# Mutating a minibinder against a zinc ribbon domain-containing protein

The target is a zinc ribbon domain-containing protein from Candidatus Rokubacteria bacterium.

Target sequence: MSHRERRRILICPASGHAVNDPVGPFCGDHGARMFSDCPACGSEWSRTRDPRGEKGTDFCAQCGNPAPWLSRTELIQWLKACVQATDLEPAKRRELQEALDRIAELAPDDTKTAAGWDRLRAVAPRVWELAKPVINVLIGEGVRKMLRL

Starting binder: SVLEELEELAERVKDSPPLQNFVKKYASAVRRAERVAESGDADEDEREYIENLLKAAKAMKKKIESLLRQ

Predicted starting complex, target first:
């Protein structure tokens, strides 16, 4: 048995494509910095691609964190599911659902998104902490700085 | 079963069609994977993919459930 059969595998966050024994840390197709470990829990991300398609599993097999190649719409819907699952009062859940809908309609760096993110953090801190890796993917760099994230 | 758990979650969010559609998307993927596993035609790579898909779906549901009241 040789070390070359023990493959180093990185996954492109843009597409979910796995690269065996990559030459460098960036995907040749998209230029994105590839990863091997779940950003939420640190466990190795599932390397097995759909044998009838080109992407890996859409969620971490250990902790359930969604994959970065899910669309902005899909990631927002995942956040909305997290909000819906809370024990918050119905009016507060509706408020956060509407804030996330507005965020989904705006560009990531649109400063109008800042209020919605701040409201999510204030009203649903458990959702915020659980979903921080997803929020970091969705939030624009300028808005992140506005909120001191 | 993972399929039954996802269908239960879909019922819990039925008052929000976009959320329900999101959950149903992953229930459909699980149902397809279970059919392939039942067929006996899955090769080793397909079996590994199916196992990881089921594990990931269950982990996703558990992560969301950690926020539930019950």

Every structure and outcome here comes from computed predictions, and no affinity has been measured.

## Round 1: A56L

Ala56, in the binder's third helix, has no reliable contacts because the starting design has no dependable pose. Does A56L weaken or strengthen the predicted grip?

It weakens it. The leucine variant also fails to settle on the target, so there are no contacts to explain the decline. The starting design remains the current lead.

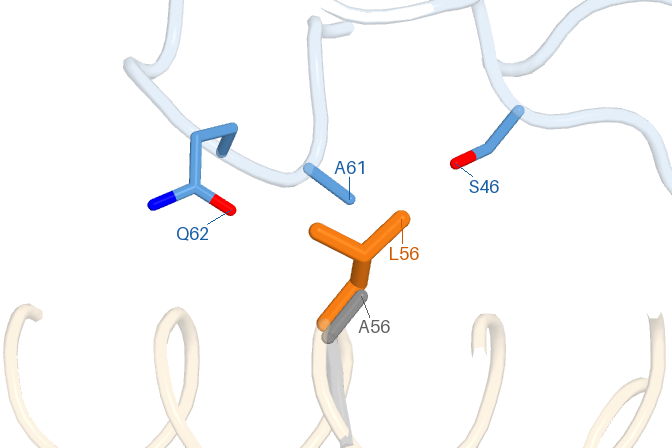
A56L near target Ser46, Ala61 and Gln62, with the old binder laid onto the new pose, the old side chain gray, the new one orange and target residues blue. In every panel, a dashed line is a polar contact in that particular model; the text goes by what most predictions agree on, which may be fewer bonds.

## Round 2: L68K

Leu68 lies in the binder's C-terminal tail, likewise without known contacts. Does L68K retain, exceed or fall short of the current lead's predicted binding?

It far exceeds it, and becomes the current lead. Lys68 only grazes target Ala85 and Asp87, which seems too little to explain the gain. Replacing a greasy side chain with a positive one near an aspartate may help the binder favor one orientation.

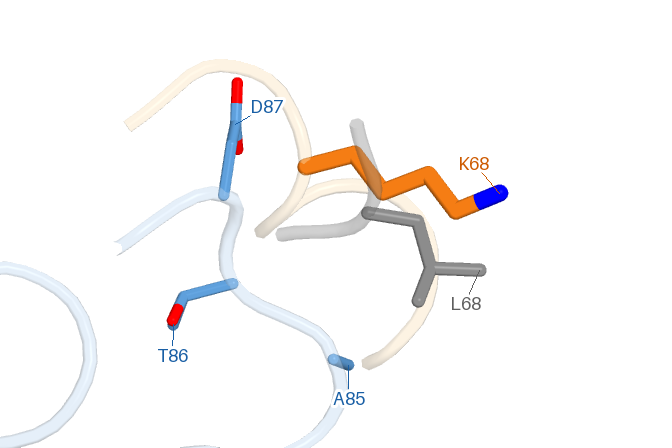
L68K with target Ala85, Thr86 and Asp87.

## Round 3: M60F

Met60, in the binder's third helix, rests against target Phe59. Suppose M60F is introduced: what happens to binding?

It is predicted to weaken sharply, and Met60 stays. The new ring leaves Phe59 and only brushes target Gly64 and Trp78. Contacts also change elsewhere, with binder Glu46 losing its salt bridge to target Arg49 and binder Arg32 gaining one to target Glu54. A rigid ring probably fits less easily than flexible methionine.

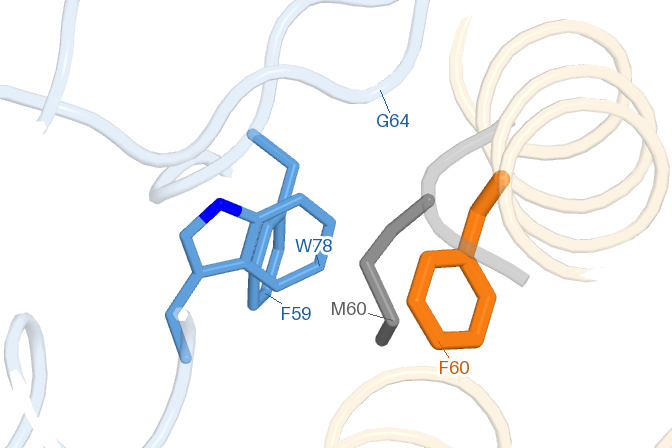
M60F with target Phe59, Gly64 and Trp78.

## Round 4: F22Y

Phe22, in the binder's second helix, packs against target Phe59, Leu70 and Glu74. Is F22Y a favorable mutation?

No, the prediction is unfavorable, so Phe22 is kept. Tyrosine touches target Phe59 and Gln77 and hydrogen-bonds to the Glu74 backbone, but no longer meets Leu70. Binder Pro18 and Leu67 also lose their packing on target Gln77 and Leu130, respectively. The new bond may not repay the cost of taking a hydroxyl out of water.

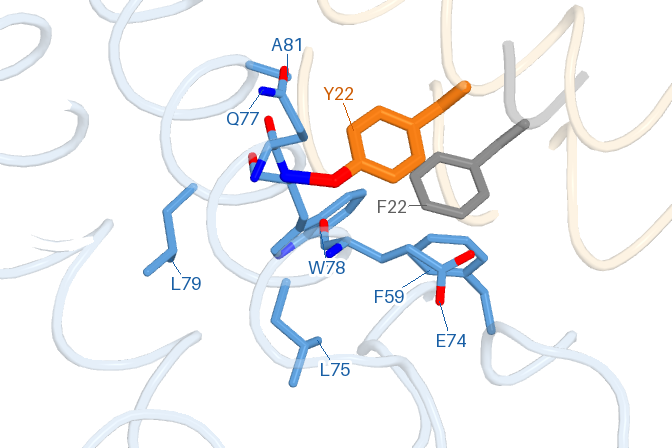
F22Y among target residues including Phe59, Glu74, Gln77 and Trp78.

## Round 5: L53I

Leu53, in the binder's third helix, leans on target Thr48. Is predicted binding lower or higher after L53I?

Lower, and the current lead stands. Ile53 gives up Thr48 for a faint contact with target Thr57, and the salt bridge from binder Glu46 to target Arg49 disappears. Isoleucine branches closer to the backbone, which probably changes its reach and suits the helix less well.

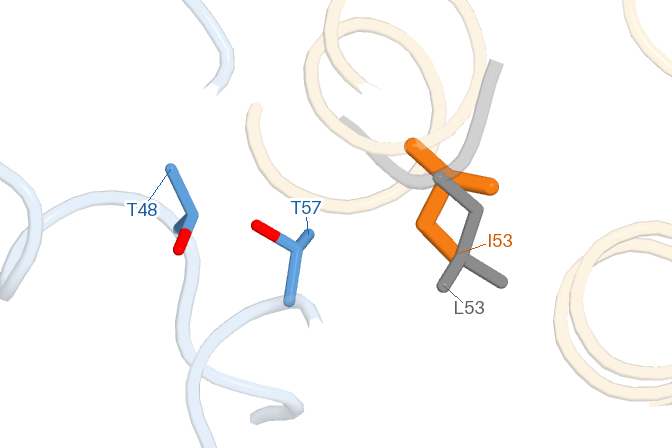
L53I with target Thr48 and Thr57.

## Round 6: S16N

Ser16, in the loop before the binder's second helix, hardly reaches target Ala81. Does S16N weaken or strengthen the modelled grip?

It strengthens it greatly, and joins L68K in the current lead. Asn16 hydrogen-bonds to the backbone of target Ala81 and packs against Ala81 and Gln84. Binder Asp15 gains a backbone hydrogen bond to Gln84, binder Pro18 moves from target Gln77 to Lys80, and binder Phe22 picks up Gln77.

The longer amide appears to fasten this loop to the target helix. That evidently outweighs losing the contacts of binder Leu19 with target Ala81 and binder Glu46 with target Arg49.

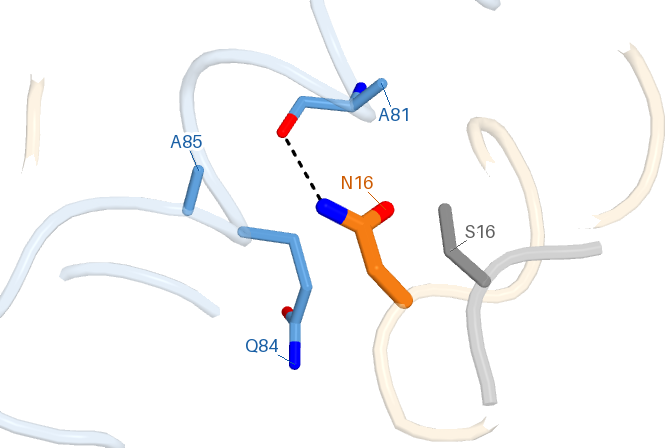
S16N with target Ala81, Gln84 and Ala85.

## Round 7: K63R

Lys63, in the binder's third helix, lies against target Gly64 and Leu130 and hydrogen-bonds to Asn65. Does K63R retain, exceed or fall short of the current lead's predicted binding?

It retains it, and the mutation is not adopted. Arginine loses Leu130 but keeps the Gly64 contact and the Asn65 bond. Either long, basic side chain seems able to do this job.

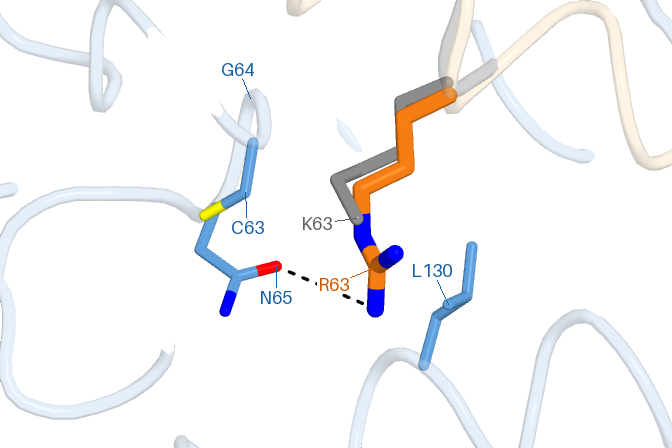
K63R with target Cys63, Gly64, Asn65 and Leu130.

## Round 8: I64L

Ile64, next along the binder's helix, sits against target Ala81 and Cys82. What would I64L do to binding?

Little change is predicted, so Ile64 remains. Leucine keeps both partners and also reaches target Ala85, to no evident benefit. This nonpolar patch appears to accept either shape.

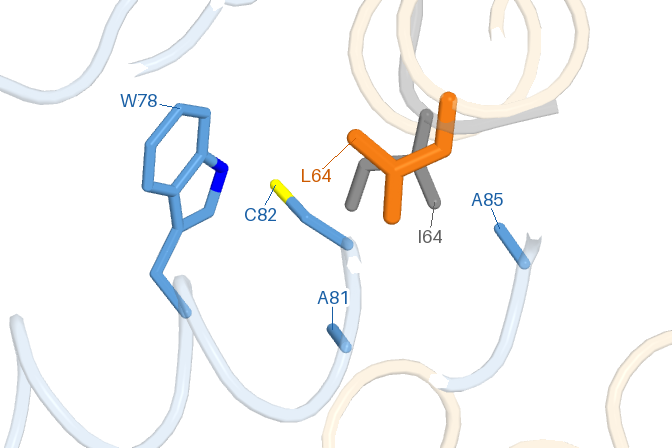
I64L with target Trp78, Ala81, Cys82 and Ala85.

## Round 9: A59V

Ala59, in the binder's third helix, touches target Cys63. Is A59V favorable for binding?

No, it is predicted to be highly unfavorable and is dropped. Val59 finds no stable partner, and the binder shifts. Binder Asp15 and Asn16 lose contacts with target Gln84, and binder Pro18 leaves target Lys80, while the C-terminal end makes new contacts with target Ala85 and Asp87. The helix probably sits too close to the target here to admit a branched side chain.

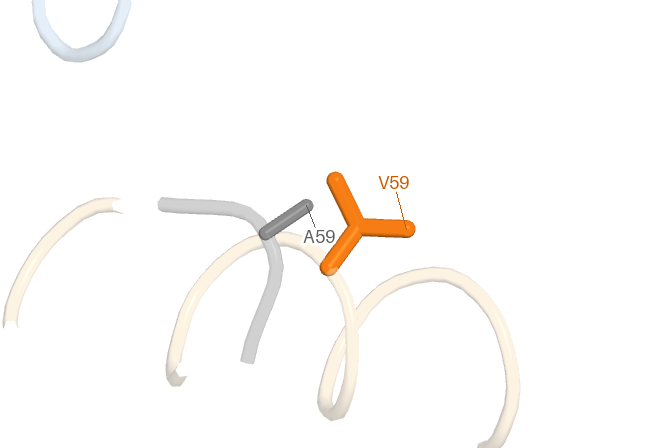
A59V with the old binder laid onto the new pose and no target residue near enough to draw.

## Round 10: F22Y

With Asn16 in place, binder Phe22 nestles among target Phe59, Glu74, Gln77 and Trp78. Is predicted binding lower or higher after F22Y in this setting?

Lower again, so phenylalanine stays. Tyr22 keeps Phe59, Gln77 and Trp78 and trades its packing on Glu74 for a hydrogen bond to that residue's backbone. The same bond accompanies a decline in both backgrounds, suggesting that this partly aromatic site prefers a nonpolar ring.

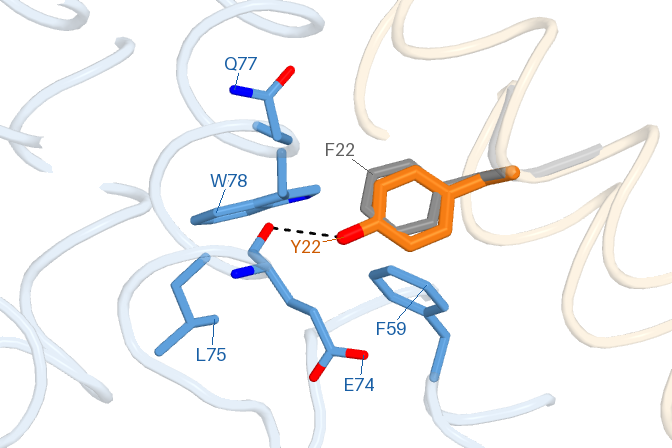
F22Y with target Phe59, Glu74, Leu75, Gln77 and Trp78.

## Round 11: K55R

Lys55, in the binder's third helix, rests on target Ala61. Does K55R weaken or strengthen the predicted grip?

Neither: the grip is essentially unchanged, and Lys55 is kept. Arginine lies on Ala61 too. Alanine's side chain offers no polar partner, so the contact probably relies on the hydrocarbon stem that lysine and arginine share.

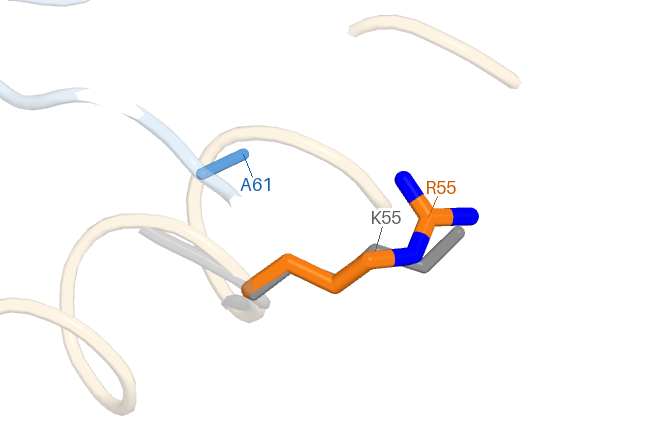
K55R with target Ala61.

## Round 12: Y49W

Tyr49, early in the binder's third helix, covers the target loop at Arg49, Asp50 and Pro51. Does Y49W retain, exceed or fall short of the current lead's computed binding?

It retains it, leaving the lead unchanged. Tryptophan loses Arg49 but still covers Asp50 and Pro51. Aromatic faces pack well on proline, and either ring seems adequate here.

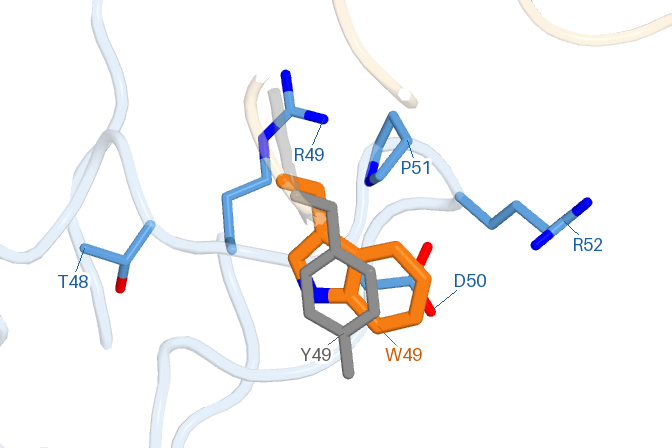
Y49W beside the target stretch from Thr48 to Arg52.

## Round 13: K63V

Binder Lys63 still contacts target Gly64 and Leu130 and hydrogen-bonds to Asn65. Suppose K63V is introduced: how does binding respond?

It is predicted to fall steeply, so Lys63 stays. Valine touches only Leu130, the very contact that arginine gives up harmlessly. Together, these variants suggest that what matters is a long side chain that reaches Gly64 and bonds to Asn65.

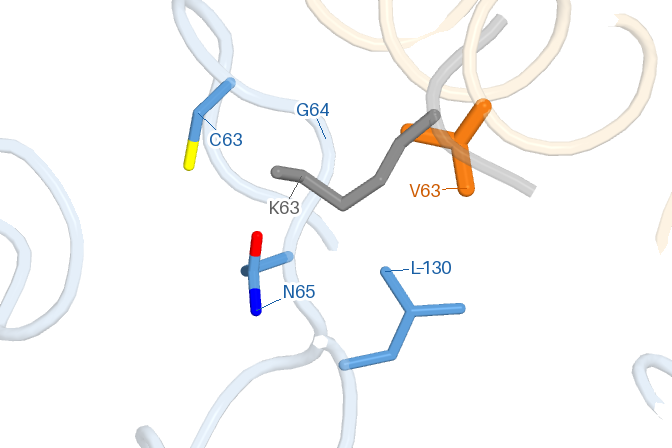
K63V with target Cys63, Gly64, Asn65 and Leu130.

## Round 14: M60W

Binder Met60 continues to rest on target Phe59. Is M60W a favorable mutation?

No, it is unfavorable in the model and is set aside. Tryptophan keeps Phe59 and adds target Gly64 and Trp78, but binder Lys63 loses its hydrogen bond to target Asn65. The bulky ring may gain its contacts by disturbing its neighbors.

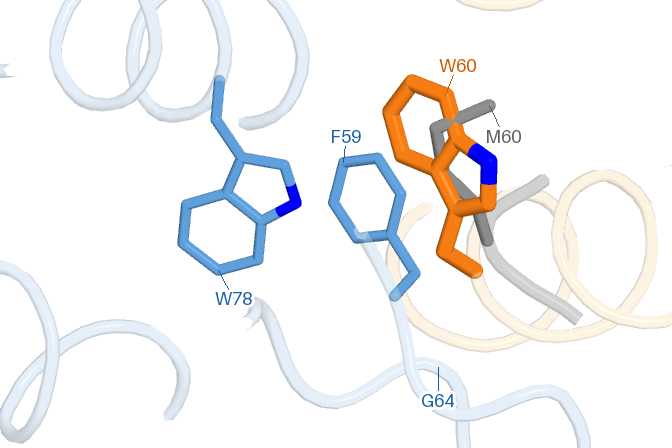
M60W with target Phe59, Gly64 and Trp78.

## Round 15: M60F

Binder Met60, whose partner is target Phe59, now belongs to a lead that carries Asn16. Is predicted binding lower or higher after M60F here?

Lower, though less severely than in round 3, and methionine is retained. Phe60 packs against target Phe59 and Trp78, and binder Ile64 gains target Ala85. These added contacts do not explain the decline, but every ring tried here fares worse, which suggests a need for a slimmer, more flexible side chain.

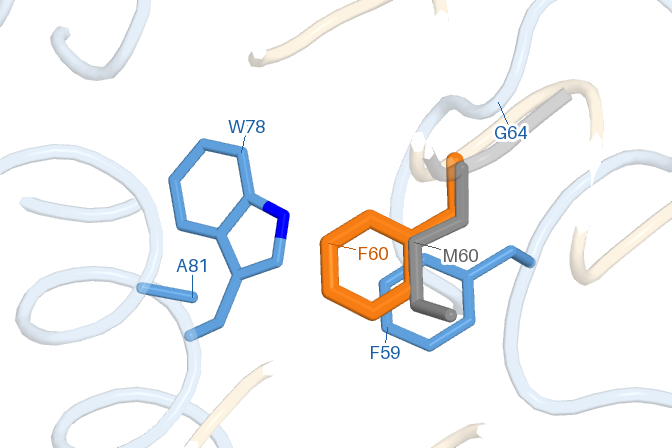
M60F with target Phe59, Gly64, Trp78 and Ala81.

## Round 16: A59F

Binder Ala59 presents just a methyl group to target Cys63. Does A59F weaken or strengthen the expected grip?

It weakens it severely, and Ala59 stays. The ring only skims Cys63, and the binder is displaced. Its Asp15, Pro18 and Phe22 lose their respective contacts with target Gln84, Lys80 and Gln77. As with valine, extra bulk seems to upset distant parts of the interface.

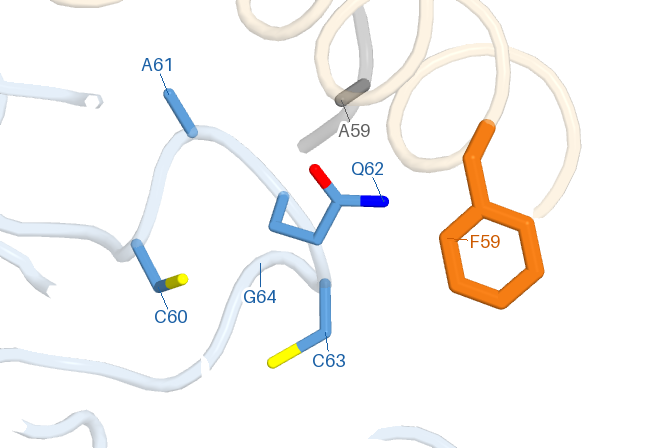
A59F beside the target stretch from Cys60 to Gly64.

## Round 17: A59N

Binder Ala59 remains against target Cys63. Does the polar mutation A59N retain, exceed or fall short of the current lead's predicted binding?

It falls far short and is discarded. Asn59 makes no lasting contact, and the binder moves, shedding the same distant contacts as with phenylalanine. Its second helix finds new partners in target Asp58, Gly64 and Pro66, which do not compensate. Branched, aromatic and polar replacements all shift the pose, so size is the likely constraint.

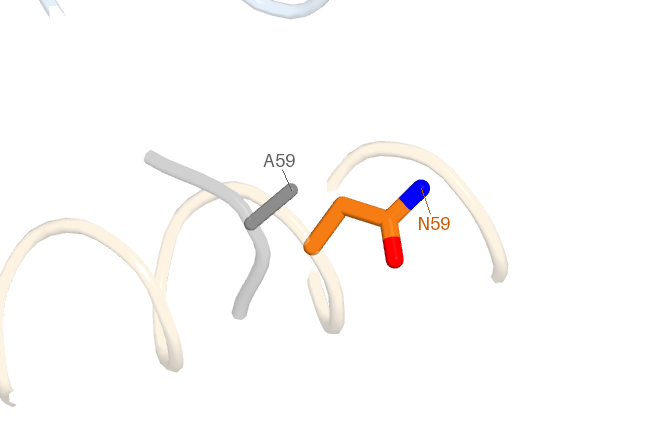
A59N with the old binder laid onto the new pose and no target residue within drawing range.

## Round 18: K25N

Lys25, in the binder's second helix, forms a salt bridge with target Glu74. What would K25N do to binding?

Little change is expected, and the current lead keeps Lys25. Asparagine has no persistent target contact, while binder Ile64 gains target Trp78. The salt bridge may be worth little because water competes for both charges, or the new packing may offset its loss.

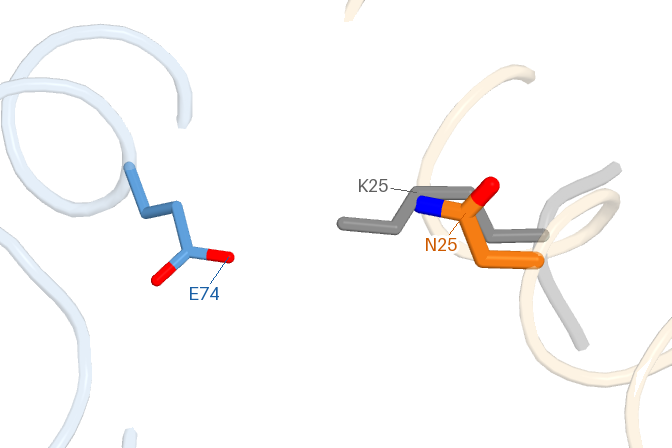
K25N with target Glu74.

## The resulting design

Which design comes out best overall?

It is S16N/L68K, which is predicted to bind far better than the starting design and has a confidently modelled interface.

Final binder: SVLEELEELAERVKDNPPLQNFVKKYASAVRRAERVAESGDADEDEREYIENLLKAAKAMKKKIESLKRQ

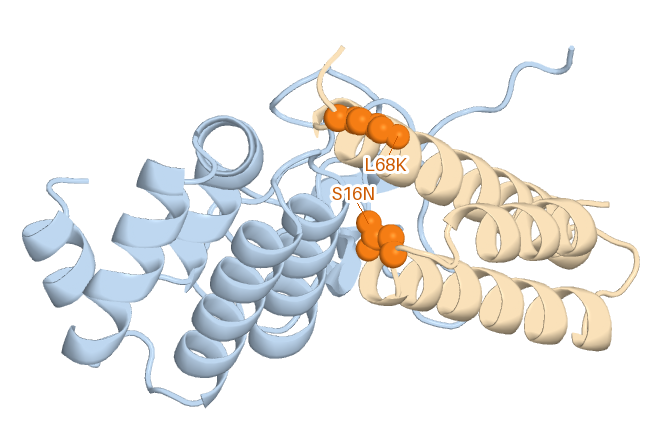
The final complex, with the target pale blue, the binder pale orange and the S16N/L68K side chains as orange spheres.

## What does this target want from a binder?

The predictions favor asparagine at binder position 16, where it bonds to the backbone of target Ala81, and lysine over leucine at 68, although that lysine has no steady contact in the final complex. Around target Phe59, they favor a nonpolar phenylalanine at binder position 22 and a flexible methionine at 60. Binder position 59 does best with a small alanine against target Cys63, and 63 with a lysine or arginine that reaches target Asn65.

The models are more tolerant elsewhere on the binder, accepting tyrosine or tryptophan at 49, lysine or arginine at 55, isoleucine or leucine at 64, and loss of the salt bridge at 25. Binder Tyr26, Asp45, Glu46 and Leu67 also contribute contacts, with target Phe59, Arg4, Arg52 and Leu130, respectively, among their partners, but their preferences are untested.

The predictions argue against larger residues at binder position 59, rings at 60, valine at 63, tyrosine at 22 and isoleucine at 53. Leucine at 56 also fares worse, though only the unsettled starting design tests it. An added contact or hydrogen bond does not by itself improve predicted binding, and seems to help only when the side chain fits the space the target leaves.